Biochemist: The target is Probable N-acetyltransferase 14: MPLREIDYGTKDYQQMLDLRYQVLRKPLGLEFTSEELDRGKKDILLGCFDDDELQGCCMLTDKGNGVAKLRQMAVRNGLQGTGIGRMLMIFAETVARDKGFKKLIMHARKSAVGFYEKLGYKIEGDEFLELTIPHYVMEKDL

The starting minibinder is: MEELKKEMKKRGEKIIEMVPPNDKPLRKLMKEILEREMKKLGNSKEEIIAKYNWLSAVFMNLMFYPS

Predicted complex (target, then binder):
């Protein structure tokens, strides 16, 4: 599957917004704010495509001091989509490294800590709630 | 159609069982979503399957992917 950066404001970007809405916001009764949408102009946007159809996406936000935050991962497929998530993680690390970042952080679901530990991430700090779901900050040196 | 709806609900419940028992808030959220969406089902086979496919993606995103 082709992995590529997504340009803000394109048809690819619209697919990214639709996917994020369908699997991240709609199930929780949430909407994007205009501020959230405007912030996307500054972020590195990443997608995994099959014949120009977006299958999964995520974002990298520059947090300063050589740190990038991986955010807003959304994958279209259920159990069959776990390979897409892994490919996006690897691609995000590669893109972050190539752009000069030294560390990648994320807010990892508690239920997935073991998965990210196997990818070389480690827990930083205490459990917290985000959108009512337990999380940990996890980080990896690039 | 009722057998298909029961099967889709059963498959959704199996995904919820993949959540570690000590993550009660996530299990509760996923159960609430499953019950809500099963009440919305029509009688079209295609609609029932599409709802399940969407729901399975929702569940995997809630379980695995960074916010």
């Amino acid at each position: 599957m082709p992995l590529r950066e997504i340009d803000y404001g394109t048809k690819d970007y619209q697919q990214m917004l639709d996917l994020r809405y369908q699997v991240l916001r709609k199930p929780l009764g949430l909407e994007f704010t205009s501020e959230e949408l405007d912030r996307g102009k500054k972020d590195i946007l990443l997608g995994c495509f099959d014949d120009d159809e977006l299958q999964g996406c995520c974002m990298l936000t520059d947090k300063g001091n050589g740190v990038a935050k991986l955010r807003q991962m959304a994958v279209r497929n259920g159990l069959q989509g776990t390979g897409i998530g892994r490919m996006l993680m690897i691609f995000a690390e590669t893109v972050a490294r190539d752009k000069g970042f030294k560390k990648l952080i994320m807010h990892a679901r508690k239920s997935a800590v073991g998965f990210y530990e196997k990818l070389g991430y480690k827990i930083e700090g205490d459990e917290f709630l985000e959108l009512t779901i337990p999380h940990y900050v996890m980080e990896k040196d690039l | 159609m009722e057998e298909l709806k029961k099967e889709m609900k059963k498959r959704g419940e199996k995904i919820i069982e993949m959540v570690p028992p000590n993550d009660k808030p996530l299990r509760k959220l996923m159960k609430e979503i499953l019950e809500r969406e099963m009440k919305k089902l029509g009688n079209s086979k295609e609609e029932i399957i599409a709802k399940y496919n969407w729901l399975s993606a929702v569940f995997m995103n809630l379980m695995f992917y960074p916010s």

Structural biologist: All structures and binding effects here are computed, not measured, and may be mistaken.

Biochemist: What does N61M do to the binder?

Structural biologist: Asn61, in helix 3, touches target Val23 and Ala74 and hydrogen-bonds to the Val75 backbone. The modelled interaction gets weaker. Methionine reaches target Val23 and Leu24, but its side chain cannot make that bond, a likely cost.

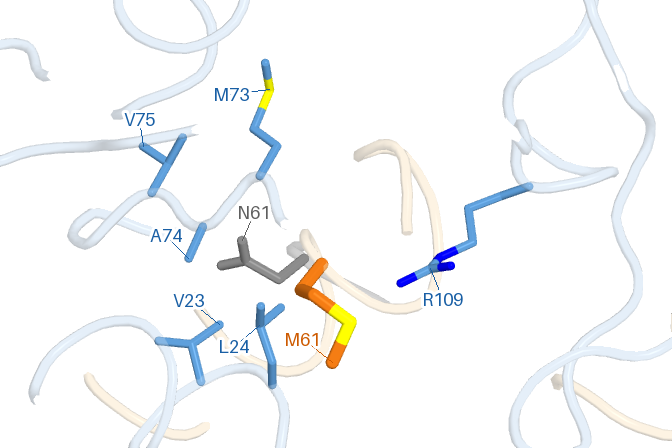
N61M, with the old side chain gray, the new one orange, and target residues including Val23, Leu24 and Val75 blue. The close-ups each come from a single predicted structure, whose polar contacts are dashed; the text follows the consensus of the predictions, so the two can differ.

Biochemist: And N22R+V58Y+M63E?

Structural biologist: Loop residue Asn22 grazes target Lys110; in helix 3, Val58 rests on target Pro27 and Met63's backbone bonds to target Ser111. This candidate comes out far behind in the prediction. It has no reliable placement, and no single replacement can be blamed.

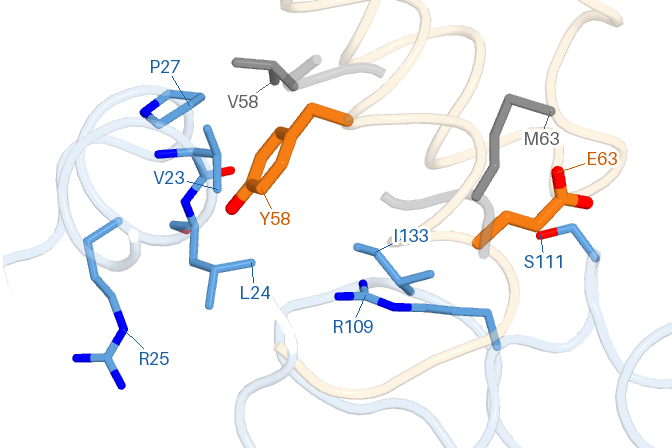
V58Y+M63E overlaid on the earlier pose, near target Pro27, Arg109 and Ser111.

Biochemist: What about S44N?

Structural biologist: Ser44 lies in a binder loop without lasting target contact. The modelled interaction is essentially unchanged. Asparagine finds no steady partner either, and the starting design remains the current lead.

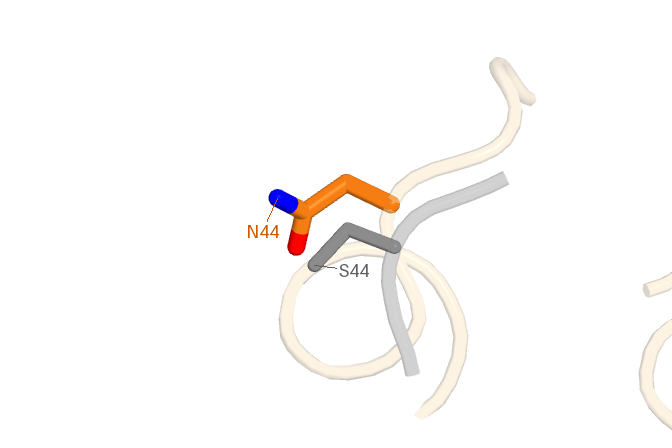
S44N, with no target residue near enough to draw.

Biochemist: How does R36K+A57G+L62P fare?

Structural biologist: Arg36, in helix 2, hydrogen-bonds to target Pro27's backbone, while Ala57 and Leu62 in helix 3 only skim the target. The calculation strongly disfavors this candidate, leaving its placement uncertain. Glycine and proline may destabilize helix 3, though their effects aren't isolated.

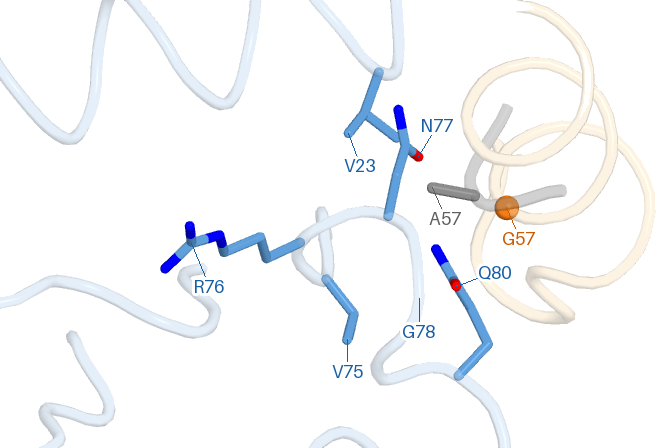
A57G beside target Val75, Arg76, Asn77 and Gly78.

Biochemist: And M63V alone?

Structural biologist: Binder Met63 holds target Ser111 through a backbone hydrogen bond. The modelled interface deteriorates. That bond survives, but binder Pro66 loses target Tyr116. Valine, branched close to its backbone, may suit the helix less well.

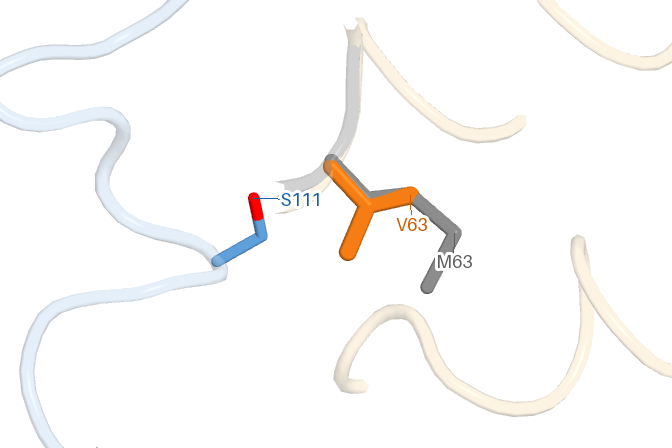
M63V next to target Ser111.

Biochemist: What happens with Y65H?

Structural biologist: Tyr65, in the binder's tail, lies against target Met73, Val75 and Gly85 and hydrogen-bonds to the Gly81 backbone. Histidine comes out behind in the prediction. It keeps Met73 and Val75 but misses both glycines, suggesting its smaller ring falls short.

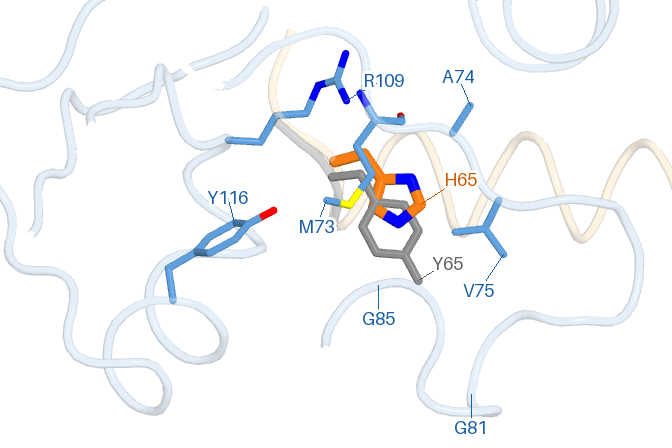
Y65H among target Met73, Val75, Gly81 and Gly85.

Biochemist: What about D23I+A57M+M63D?

Structural biologist: Loop residue Asp23 touches target Pro134, Ala57 brushes the target around Asn77, and Met63 bonds to target Ser111. The modelled interaction gets much weaker, with no dependable bound arrangement. As with M63E, an acid at 63 could be responsible, but the accompanying replacements cloud that inference.

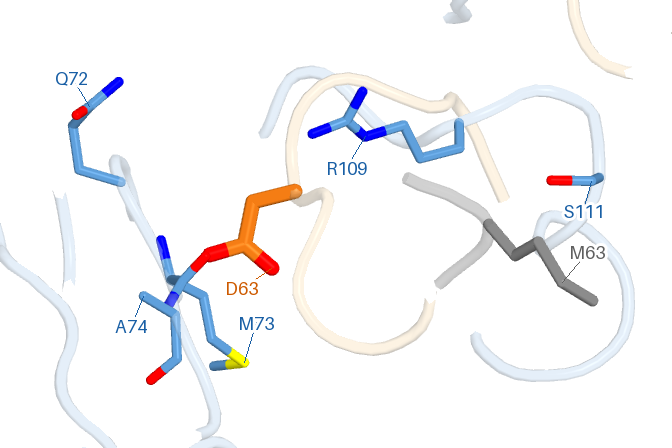
M63D overlaid on the earlier pose, near target Arg109 and Ser111.

Biochemist: And S56Q?

Structural biologist: Ser56, in helix 3, only just reaches target Gly78. Glutamine is heavily disfavored by the calculation. No convincing complex emerges, and serine's faint contact doesn't explain why.

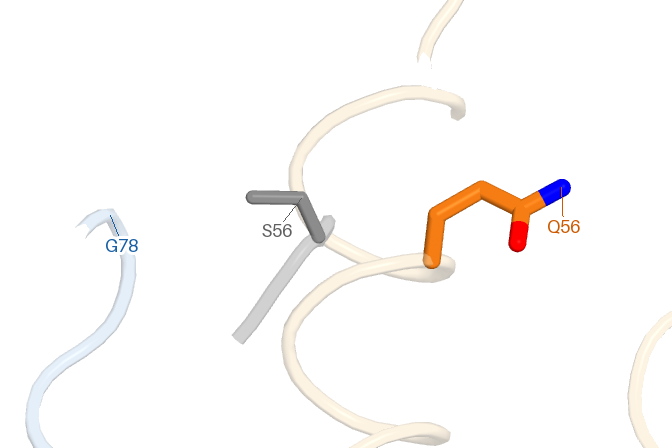
S56Q beside target Gly78.

Biochemist: How about N61K+M63I+Y65W?

Structural biologist: The original residues hydrogen-bond to target Val75, Ser111 and Gly81, respectively. The modelled interface deteriorates. Isoleucine keeps its bond, while tryptophan adds target Thr82 and Phe115 but loses Gly81. Lysine loses Val75 and brings positive charge near target Arg109. Repulsion may contribute, though the effects can't be separated.

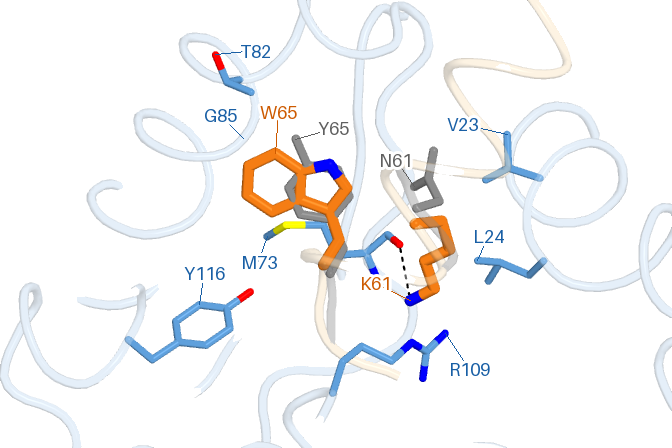
N61K+Y65W with target Val23, Met73, Thr82 and Arg109.

Biochemist: What does K28E do?

Structural biologist: Lys28, in helix 2, has no persistent target partner. The modelled interaction gets stronger, making this the current lead. Glutamate has no partner either, so direct contacts don't explain the gain.

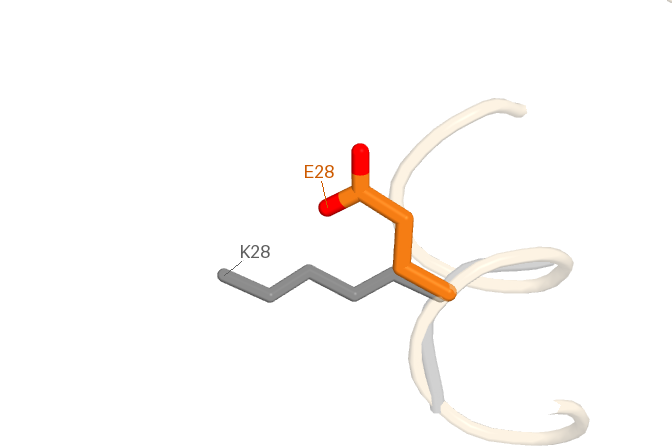
K28E, with no target residue within drawing range.

Biochemist: And V58L on top of that?

Structural biologist: Binder Val58 sits against target Pro27. This candidate falls far behind in the prediction. Leucine keeps Pro27 and adds target Val23, but binder Trp54 loses target Lys26. Extra bulk may disturb a snug fit, which would also agree with the candidate containing V58Y.

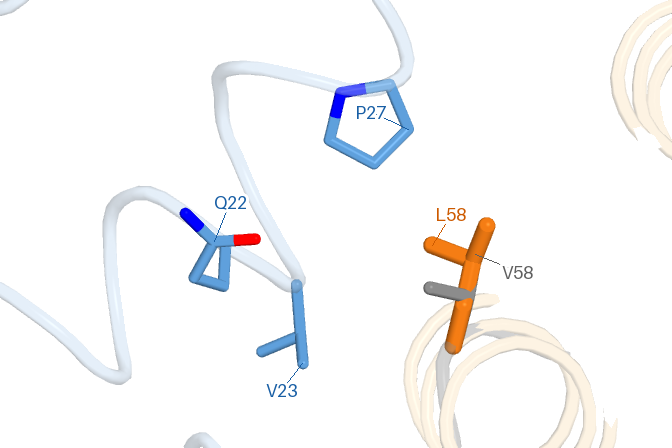
V58L near target Gln22, Val23 and Pro27.

Biochemist: What about M60H?

Structural biologist: Met60, in helix 3, lies against target Gly78 and Leu79. The modelled interface improves, so M60H joins K28E in the current lead. Histidine keeps those contacts, adds target Val75 and Gly81, and hydrogen-bonds to the Asn77 and Gly78 backbones. Its polar ring probably suits this loop's exposed backbone groups.

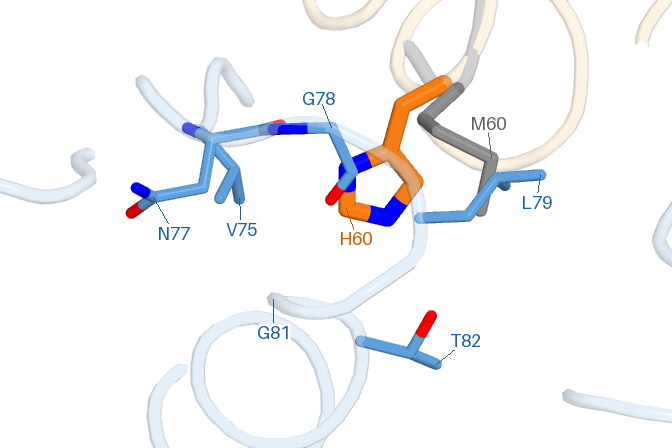
M60H beside target Val75, Asn77, Gly78, Leu79 and Gly81.

Biochemist: How does E32R fare?

Structural biologist: Glu32, in helix 2, makes no sustained target contact. The modelled interaction gets much weaker. Arginine makes none either, yet binder Ile15 loses target Leu79, and binder His60 loses target Val75 and Asn77. The effect appears indirect.

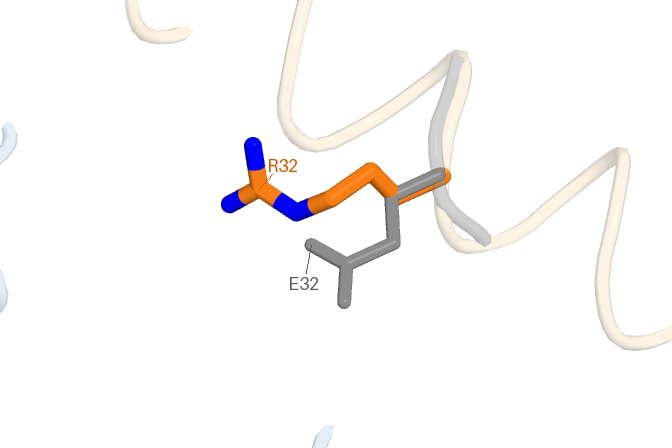
E32R, with no target residue close enough to show.

Biochemist: And G12L+R27K+E32R?

Structural biologist: Gly12 is in helix 1, Arg27 and Glu32 are in helix 2, and none steadily touches the target. The calculation favors this candidate, which becomes the current lead. The new residues also lack steady contacts. Leucine might stabilize helix 1 better than glycine, but no replacement earns individual credit. Since E32R alone is strongly disfavored, context seems to matter.

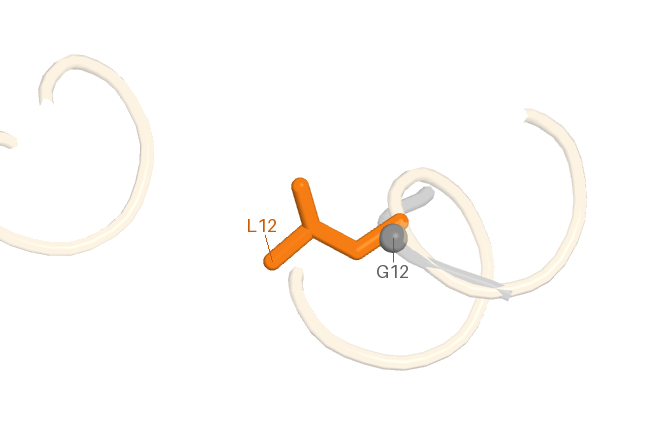
G12L, with no target residue near enough to appear.

Biochemist: What happens with Y65Q?

Structural biologist: Binder Tyr65 now nestles among target Met73, Val75, Gly85 and Phe115. The modelled interface deteriorates sharply. Glutamine retains only Met73, suggesting, as histidine does, that this largely nonpolar pocket suits tyrosine's broad ring.

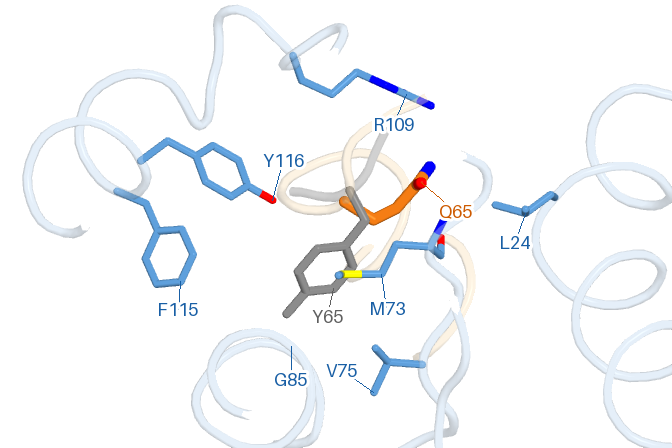
Y65Q among target Met73, Val75, Gly85 and Phe115.

Biochemist: And L29V?

Structural biologist: Leu29, in helix 2, touches target Leu28. The candidate comes out about level in the prediction and isn't kept. Valine scarcely reaches Leu28, while binder Ile33 gains target Pro27, perhaps compensating.

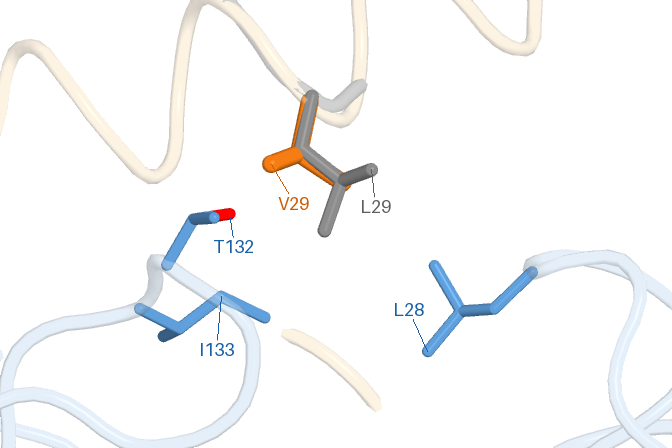
L29V near target Leu28, Thr132 and Ile133.

Biochemist: Which design is best overall?

Structural biologist: The one carrying G12L+R27K+K28E+E32R+M60H, far ahead of the start in the prediction and with a confidently modelled interface: MEELKKEMKKRLEKIIEMVPPNDKPLKELMKRILEREMKKLGNSKEEIIAKYNWLSAVFHNLMFYPS

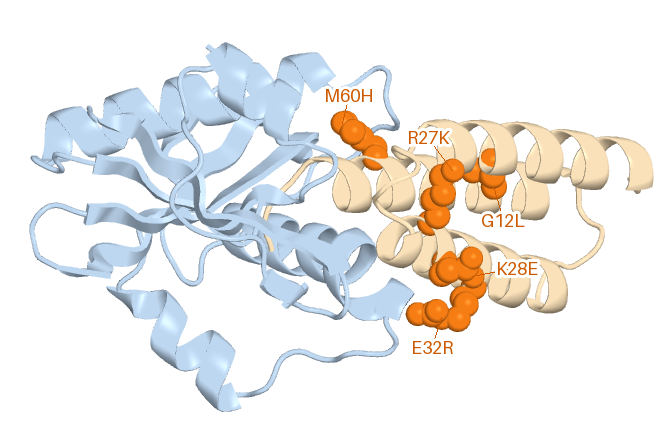
The final complex, with the target pale blue, the binder pale orange and the replaced side chains as orange spheres.

Biochemist: So what does this target want from a binder?

Structural biologist: The predictions favor an interface built mainly on helix 3 and the tail. Binder His60 and Asn61 supply polar side chains that bond to the target backbone at Val75, Asn77 and Gly78. Tyr65 fits an aromatic ring against target Met73, Val75 and Phe115, while compact Val58 and large Trp54 cover target Pro27. Binder Pro66 and Ser67 pair with the backbone around target Gln72, although they and Trp54 are untested by replacement.

The calculations argue against extra bulk at binder positions 56 and 58, smaller polar residues at 65, and giving up Asn61 or Met63. More tentatively, they discourage glycine or proline in helix 3 and positive charge beside target Arg109. Away from the interface they favor Glu28, and Arg32 only in the combination with Leu12 and Lys27.